Target, a polyhydroxyalkanoic acid synthase sequence from Thermodesulfatator, possibly one domain of the enzyme: MADLKIKRVHTQDPEKLKEIFETNFGPKAQKYGVKVKWEGLKAKLDGPVKGELRIEPEQIILEAKLSWTAKLFKGKIEEEINKTLDEILA
Starting binder, a nanobody of 116 residues: EVQLVESGGGLVQAGGSLRLFCAASGFTVSDYIMAWLRQAPGKRREWVALIFPDGSIRYADSVKDRFTISRDNAKNTVSLQMNSLKPEDTAIYFCARIAFLQRPLWGQGTQVTVSS

Here is the predicted structure of the unmutated complex.
Amino acid sequence: MADLKIKRVHTQDPEKLKEIFETNFGPKAQKYGVKVKWEGLKAKLDGPVKGELRIEPEQIILEAKLSWTAKLFKGKIEEEINKTLDEILA
Amino acid sequence: EVQLVESGGGLVQAGGSLRLFCAASGFTVSDYIMAWLRQAPGKRREWVALIFPDGSIRYADSVKDRFTISRDNAKNTVSLQMNSLKPEDTAIYFCARIAFLQRPLWGQGTQVTVSS
Repeated sequence: MADLKIKRVHTQDPEKLKEIFETNFGPKAQKYGVKVKWEGLKAKLDGPVKGELRIEPEQIILEAKLSWTAKLFKGKIEEEINKTLDEILA
Repeated sequence: EVQLVESGGGLVQAGGSLRLFCAASGFTVSDYIMAWLRQAPGKRREWVALIFPDGSIRYADSVKDRFTISRDNAKNTVSLQMNSLKPEDTAIYFCARIAFLQRPLWGQGTQVTVSS
């Protein structure tokens, strides 16, 4: 069962959106010890946040489990992700 | 210079009580989530009690109503009062400092042995 499940609607070109995600989330993910590996339009996440971000034609789906220490900050993590998504998908 | 030192462990009969202490140096305990965890022989380390900066507290179900975590900001210590001890509480007990997206800081641990 996922600890984080975020779904957002978008109308952008998926490949362009991937580029934006790499620019805006990649540095933050590495800073916080989350490894990101892109396989097409899917990003595999490993570390304190472990799961997958998928860019589909009309939506973004993020599903992940959190380490036990990261769970203690789940609300803050979710807020930060949604804030960044708001800026990217504006 | 940042460290945690646990103390207060020992041998106690089932039904007895112990109080563990965690002395912190190099940082202020009320600025972090402070935790007690334990590791029984052959098992993974598991958390048992948490105290948050705002003073809110959480316990694992297995120790709820028997263990009490507290914080003394003047002494910069965290304590764990353990009552109604059971043989399954036998473990090495660790104090930990937990911060947003940082590796936990651990102490060396203190042994608690509960004889039947």

Enzymes of this family build the polyesters that many bacteria store as carbon reserves. Our interest here is one patch on the surface. Helices supply the target's Lys31, Tyr32, Trp68, Thr69, Ala70, Leu72, Phe73, Lys76, Ile77 and Glu80; loops add Pro48 and Val49. So the middle is largely greasy and aromatic, with charged residues among and around it.

The starting binder meets this patch mostly with hydrophobic side chains. From the framework, Leu37 and Trp47 rest against target Trp68. Ile33 in CDR1 touches Leu72 and Phe73, and Leu50 in CDR2 touches Leu72. In CDR3, Ile98 reaches Trp68, Thr69, Leu72 and Phe73; Phe100 covers Phe73, Lys76 and Ile77; Leu101 meets Tyr32. Binder numbers simply count along the chain, not by an antibody scheme.

Nothing here was measured in a laboratory: the structures and the binding effects are all computational predictions. Each variant is compared with the baseline, meaning the best design up to that point.

### Variant 1: F100I and L101Y

Two neighbours in CDR3 change: Phe100 becomes isoleucine and Leu101 becomes tyrosine. Predicted binding is reduced. In the baseline, Phe100 lies over target Phe73, Lys76 and Ile77, while Leu101 touches Tyr32. The model cannot place either new side chain reliably. Isoleucine lacks an aromatic ring, which may matter beside Phe73, but the two substitutions are not separated. The baseline stays as it is.

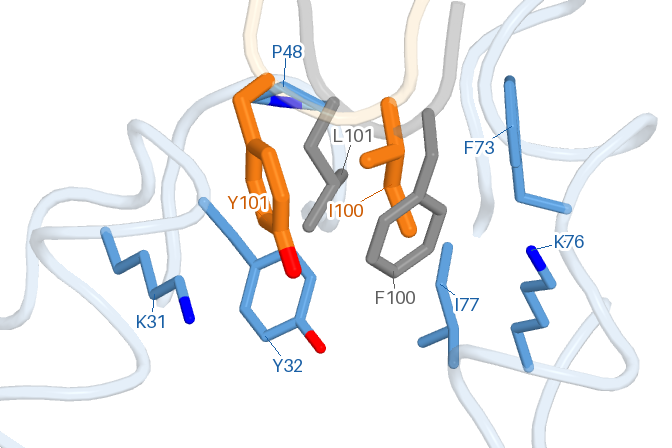
F100I and L101Y near target Tyr32, Phe73, Lys76 and Ile77, with the old side chains gray, the new ones orange and the target's residues blue. Dashes in these pictures mark polar contacts in a single prediction; only those that persist from model to model count as bonds in the text.

### Variant 2: I98K and A99I

Next, still in CDR3, Ile98 becomes lysine and Ala99 becomes isoleucine. Predicted binding is greatly reduced. Ile98 sits in the greasy centre, against target Trp68, Thr69, Leu72 and Phe73; Ala99 only grazes Phe73. Neither replacement has a trustworthy position. A likely contributor is lysine's positive charge, which is costly to bury among hydrophobic side chains. The baseline is kept.

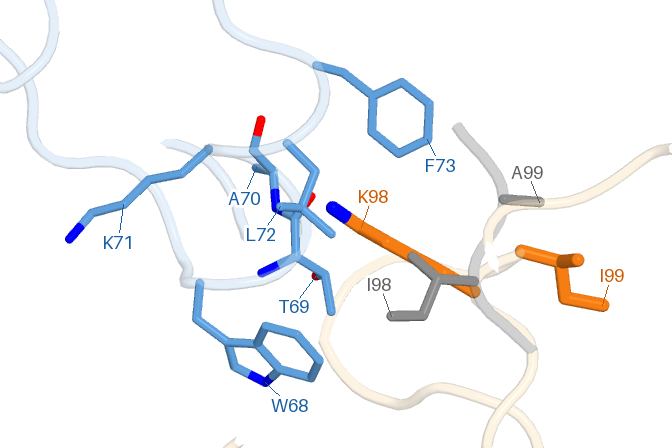
I98K and A99I laid onto the baseline's pose, near target Trp68, Thr69, Leu72 and Phe73.

### Variant 3: L50I and I98Q

Here CDR2 and CDR3 change together: Leu50 becomes isoleucine and Ile98 becomes glutamine. Predicted binding is reduced. Leu50 normally touches target Leu72, and Ile98 holds its central place against Trp68, Thr69, Leu72 and Phe73. The new contacts are too uncertain to read. Glutamine is uncharged but still polar, so it probably suits this greasy surroundings poorly; how much L50I adds is unknown. The baseline carries on unchanged.

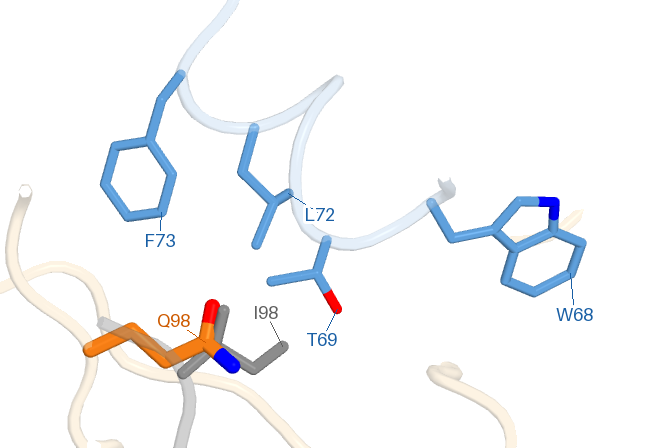
I98Q near target Trp68, Thr69, Leu72 and Phe73.

### Variant 4: R58K and F100Y

Arg58, in CDR2, becomes lysine, and Phe100 becomes tyrosine. Predicted binding is improved. Arg58 makes only a marginal contact with target Leu72, and Lys58 makes no lasting one. Tyr100 keeps Phe100's contacts with Phe73, Lys76 and Ile77, adds Tyr32 and Glu80, and forms a hydrogen bond to Glu80. The gain plausibly comes from tyrosine keeping the aromatic ring while adding a polar hydroxyl, though the pair was tested together. Both substitutions enter the baseline.

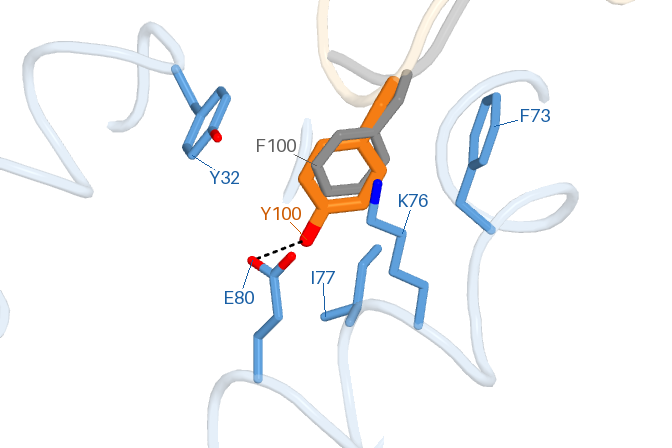
F100Y near target Tyr32, Phe73, Lys76, Ile77 and Glu80.

### Variant 5: L50I and I98S

Leu50 again becomes isoleucine, now with Ile98 changed to serine. Predicted binding is greatly reduced. The positions at stake are the ones facing target Leu72 and, for Ile98, also Trp68, Thr69 and Phe73. The model offers no dependable contacts for the replacements. Serine is small and polar, so it would be expected to leave much of the hydrophobic surface uncovered. We go on with the same baseline.

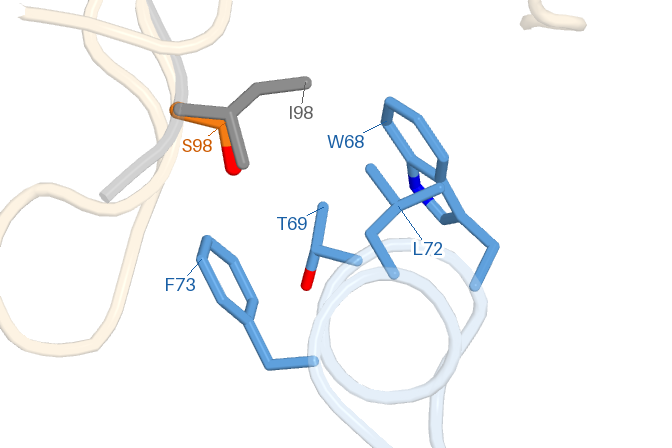
I98S laid onto the baseline's pose, near target Trp68, Thr69, Leu72 and Phe73.

### Variant 6: Y100F and P104F

Tyr100 goes back to phenylalanine, and Pro104, near the end of CDR3, also becomes phenylalanine. Predicted binding is greatly reduced. Tyr100 has been bonding to target Glu80 and covering Tyr32, Phe73, Lys76 and Ile77; Pro104 makes a slight contact with Thr69. The new arrangement is not predicted with confidence. Phenylalanine has no hydroxyl to keep the hydrogen bond, but the larger side chain at 104 could equally be to blame. Neither substitution is retained.

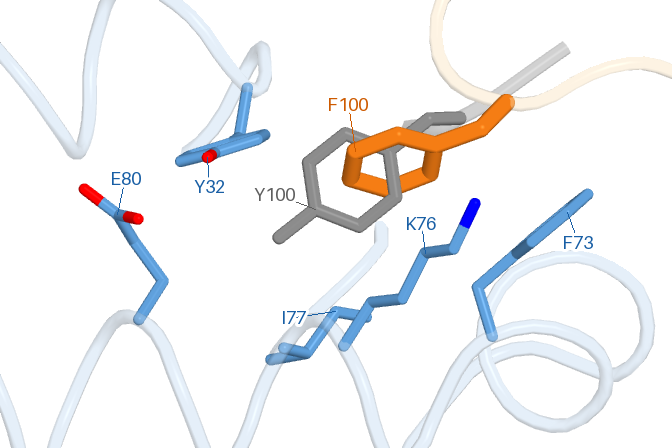
Y100F near target Tyr32, Phe73, Lys76, Ile77 and Glu80.

### Variant 7: Y100D and L101M

Tyr100 becomes aspartate and Leu101 becomes methionine. Predicted binding is reduced. In this baseline Leu101 touches target Tyr32, Ala70 and Ile77, beside the broad contact made by Tyr100. Neither new side chain can be placed with assurance. Aspartate gives up the aromatic ring and brings a negative charge to a site that includes Glu80, a probable handicap. The effect of methionine alone remains unknown, and the baseline stands.

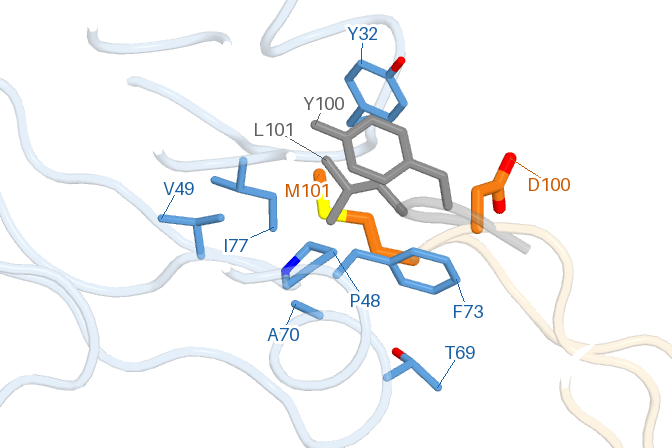
Y100D and L101M near target Tyr32, Pro48, Ala70, Phe73 and Ile77.

### Variant 8: L50F and F52H

In CDR2, Leu50 becomes phenylalanine and Phe52 becomes histidine. Predicted binding is reduced. This time the contacts can be read. Phe50 keeps target Leu72 and gains Trp68, yet the binder's Trp47 loses its own contact with Trp68. Phe52's faint touch on Leu72 disappears with His52. One reading is that the bulkier Phe50 takes over surface that Trp47 was using, so little is gained. The baseline holds.

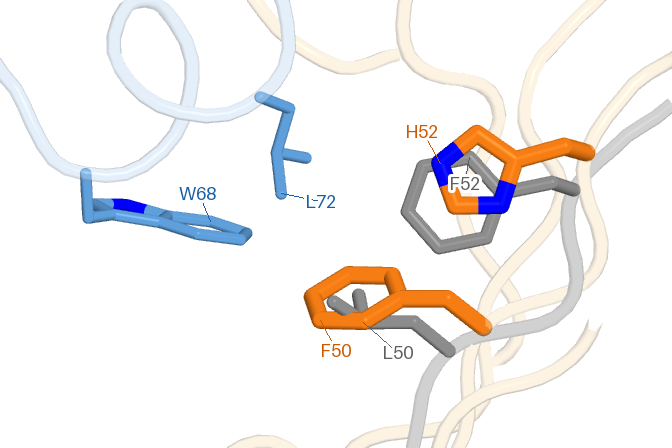
L50F and F52H near target Trp68 and Leu72.

### Variant 9: A99F and Q102Y

Two CDR3 positions change: Ala99 becomes phenylalanine and Gln102 becomes tyrosine. Predicted binding is improved. Phe99 does no more than Ala99 did, a light touch on target Phe73. Gln102 had no lasting contact, whereas Tyr102 sits against Lys31 and Tyr32 and hydrogen-bonds to Lys31. Elsewhere, Leu50 now reaches Trp68 as well as Leu72. The contacts point towards Tyr102, whose ring and hydroxyl can serve both neighbours, but the pair is not separated. Both join the baseline.

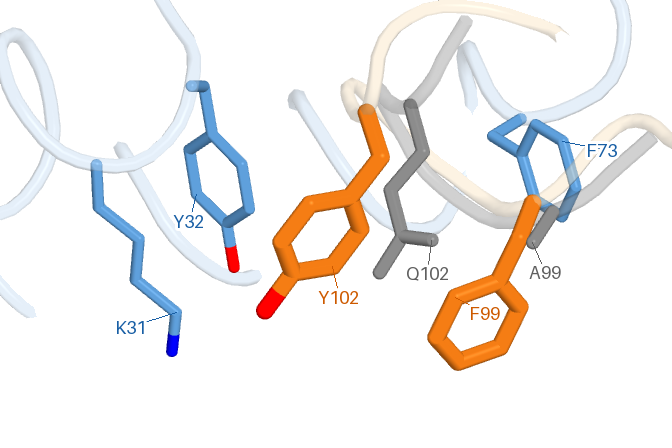
A99F and Q102Y near target Lys31, Tyr32 and Phe73.

### Variant 10: I33L and Y100H

Ile33, in CDR1, becomes leucine, while Tyr100 becomes histidine. Predicted binding is greatly reduced. Ile33 touches target Leu72 and Phe73, and Tyr100 carries the wide contact that ends in the bond to Glu80. The replacements have no reliable modelled contacts. Histidine has a smaller ring than tyrosine and no hydroxyl, which may weaken that end of the interface; the share due to leucine cannot be told. The baseline is not altered.

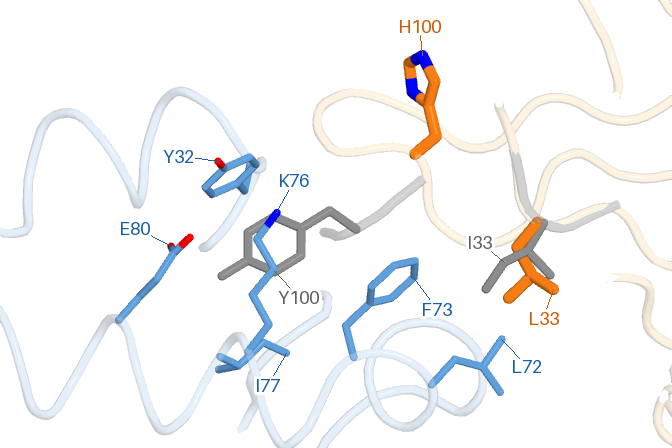
I33L and Y100H laid onto the baseline's pose, near target Tyr32, Leu72, Phe73, Lys76 and Glu80.

### Variant 11: I33V and K58R

Ile33 becomes valine, and Lys58 returns to arginine. Predicted binding is improved. The contacts do not explain why: Val33 touches target Leu72 and Phe73 more lightly than Ile33 did, Arg58 regains only its marginal contact with Leu72, and Leu101 loses Ala70. It is safest to say that the slightly smaller valine is tolerated in this pairing. Both substitutions are carried forward, so position 58 is again as it was at the start.

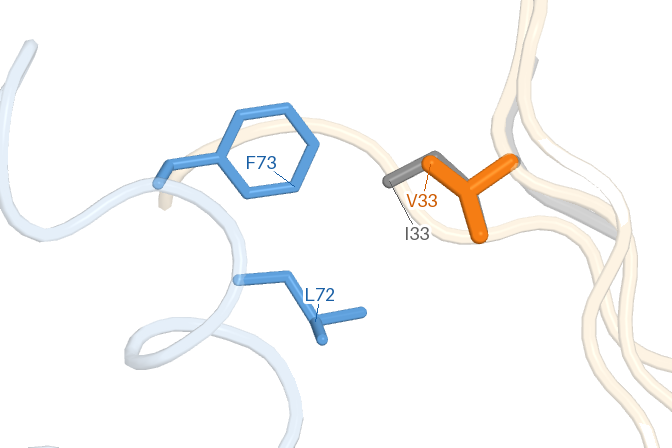
I33V near target Leu72 and Phe73.

### Variant 12: F52L and Y102R

Phe52 becomes leucine and Tyr102 becomes arginine. Predicted binding is greatly reduced. Phe52 contributes little, a glancing contact with target Leu72. Tyr102 contributes more, with its hydrogen bond to Lys31 and its contact with Tyr32. No firm placement emerges for either new residue. Arginine's positive charge next to Lys31 would be expected to repel, a reasonable though unproven cause. The baseline remains.

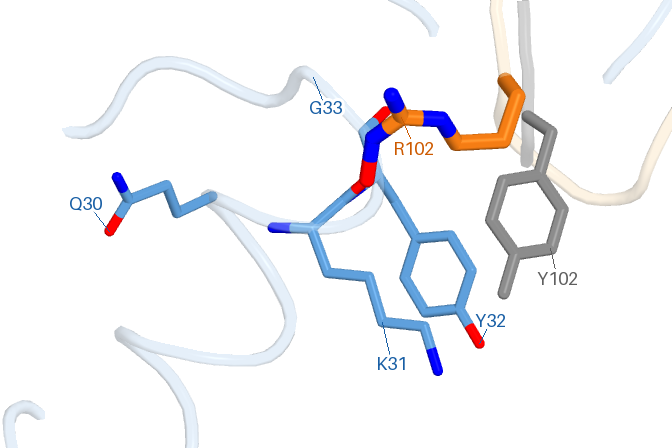
Y102R near target Lys31 and Tyr32.

### Variant 13: L50N and L101W

Leu50 becomes asparagine and Leu101 becomes tryptophan. Predicted binding is greatly reduced. Leu50 bears on target Trp68 and Leu72; Leu101 is now in contact with Tyr32, Pro48 and Ile77. The variant's own contacts are not resolved. Asparagine is polar where the target is greasy, and tryptophan is much larger than leucine, so either could be harmful. The baseline is left alone.

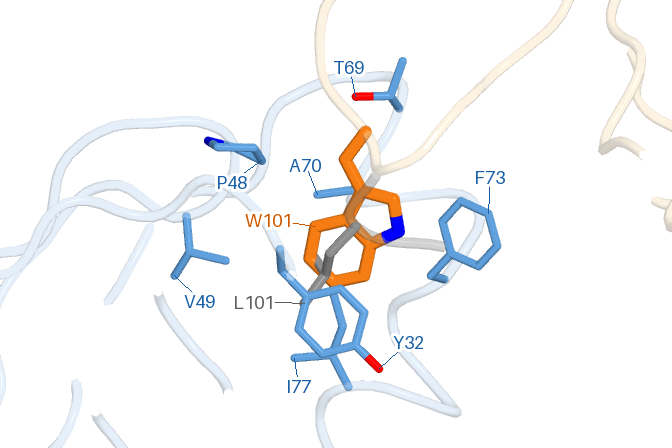
L101W near target Tyr32, Pro48, Ala70, Phe73 and Ile77.

### Variant 14: Y100F and Y102I

Both CDR3 tyrosines change, Tyr100 to phenylalanine and Tyr102 to isoleucine. Predicted binding is greatly reduced, and here the model shows what goes missing. Phe100 still covers target Tyr32, Phe73, Lys76 and Ile77 but loses the bond to Glu80. Ile102 keeps Tyr32 but loses Lys31 altogether, including that hydrogen bond. Leu101 gains Ala70, with no net benefit. The likely cause is the loss of two polar links while most of the greasy contact survives. The baseline persists.

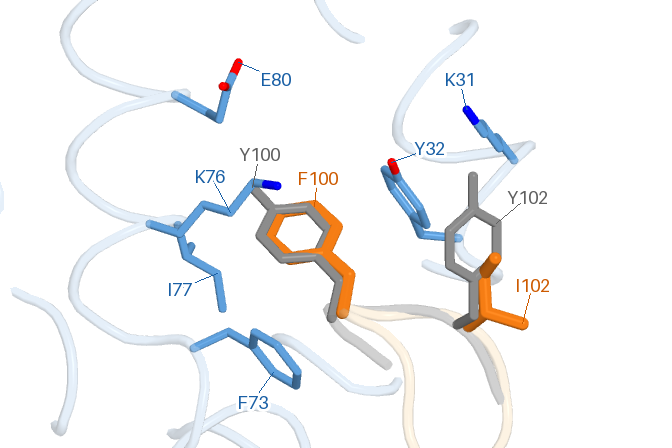
Y100F and Y102I near target Lys31, Tyr32, Phe73, Lys76 and Glu80.

### Variant 15: L50I and L101D

Leu50 becomes isoleucine once more, alongside Leu101 to aspartate. Predicted binding is greatly reduced. Leu50 faces target Trp68 and Leu72, and Leu101 faces Tyr32, Pro48 and Ile77. The new side chains cannot be located confidently. Aspartate puts a negative charge where a hydrophobic side chain had been, a probable penalty. Neither change is kept.

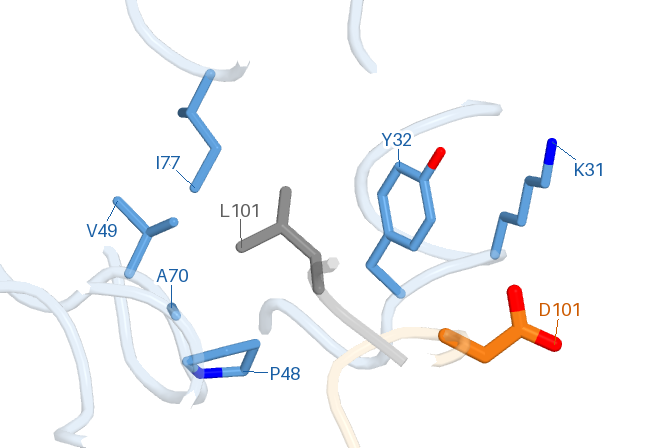
L101D laid onto the baseline's pose, near target Tyr32, Pro48, Ala70 and Ile77.

### Variant 16: Y100L and L101E

Tyr100 becomes leucine and Leu101 becomes glutamate. Predicted binding is greatly reduced. These neighbours together span target Tyr32, Pro48, Phe73, Lys76 and Ile77, with the bond to Glu80 besides. None of this can be confirmed in the variant. Leucine offers neither ring nor hydroxyl, and glutamate is charged; both look unfavourable, in unknown proportion. The baseline is unchanged.

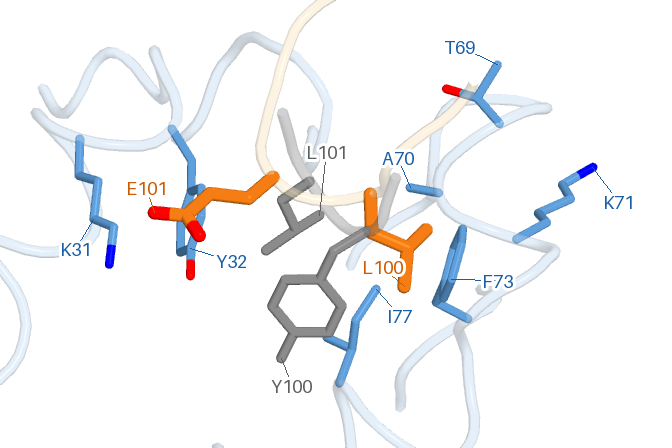
Y100L and L101E laid onto the baseline's pose, near target Tyr32, Ala70, Phe73 and Ile77.

### Variant 17: Y100F and P104H

Tyr100 becomes phenylalanine, and Pro104 becomes histidine. Predicted binding is greatly reduced. Pro104 now has a fuller contact with target Thr69, and Tyr100 keeps its bond to Glu80. The model is unsure of both replacements. Losing the hydroxyl at 100 is again a plausible part of the cause, but the change at 104 cannot be excluded. The baseline is retained.

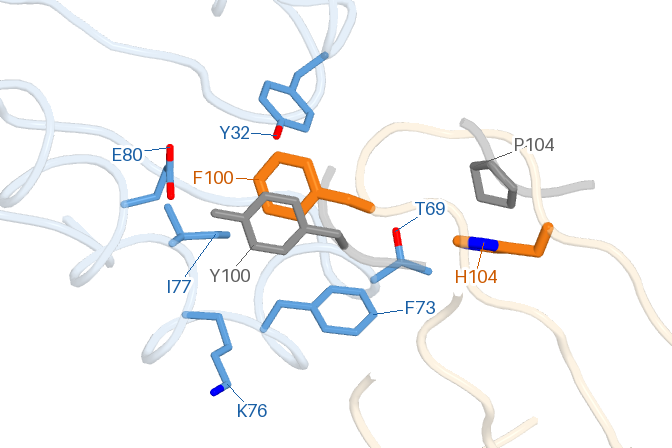
Y100F and P104H near target Tyr32, Thr69, Phe73, Lys76 and Glu80.

### Variant 18: L50I and Y100L

Leu50 becomes isoleucine and Tyr100 becomes leucine. Predicted binding is greatly reduced. The contacts in question are those of Leu50 with target Trp68 and Leu72, and of Tyr100 with Tyr32, Phe73, Lys76, Ile77 and Glu80. Neither successor is placed with certainty. Leucine cannot replace tyrosine's ring or its hydrogen bond, which fits the result without proving it. The substitutions are dropped.

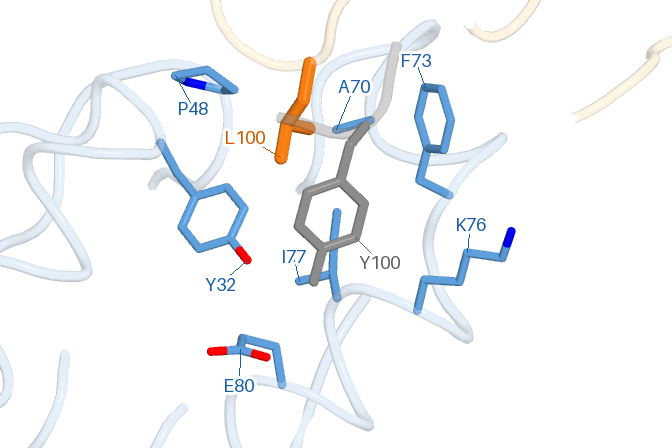
Y100L near target Tyr32, Phe73, Lys76, Ile77 and Glu80.

### Where the design ends up

The overall best is the baseline set by I33V and K58R. Relative to the start it carries I33V, A99F, F100Y and Q102Y, and its predicted binding is greatly improved. The modelled interface deserves moderate confidence.

Final binder: EVQLVESGGGLVQAGGSLRLFCAASGFTVSDYVMAWLRQAPGKRREWVALIFPDGSIRYADSVKDRFTISRDNAKNTVSLQMNSLKPEDTAIYFCARIFYLYRPLWGQGTQVTVSS

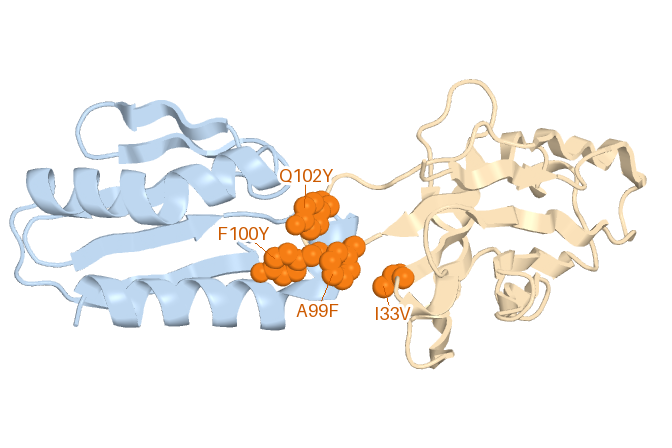
The whole final complex, with the target pale blue, the binder pale orange and the side chains that differ from the start as orange spheres.

### What this target wants from a binder

The predictions favor a greasy core with polar links at its edge. For the core, they favor keeping Ile98 against target Trp68, Thr69 and Leu72: lysine, glutamine and serine all do worse there, each alongside another change. Leu50 belongs to the same core, and isoleucine, phenylalanine and asparagine all fail to improve on it, again only in pairs. Framework residues Leu37 and Trp47 support it by contacting Trp68, though neither was varied.

At position 100, tyrosine is the favored choice. It joins a ring over Phe73 and Ile77 to a hydrogen bond with Glu80, and phenylalanine, leucine, histidine and aspartate all accompany reduced predicted binding. At position 102, tyrosine is favored too, for its contacts with Lys31 and Tyr32; arginine and isoleucine fare worse.

Leu101 seems best left hydrophobic and of moderate size, since aspartate, glutamate, tryptophan, tyrosine and methionine all appear in weaker variants. Pro104 also looks worth keeping, with less certainty, because both of its replacements came with Y100F. Position 33 accepts valine, for reasons the contacts do not show.

What to avoid, then, is charge or strong polarity in the core, and the loss of the tyrosine hydroxyls at its edge. Since every variant changed two residues at once, single substitutions would be the clearest next test of these lessons.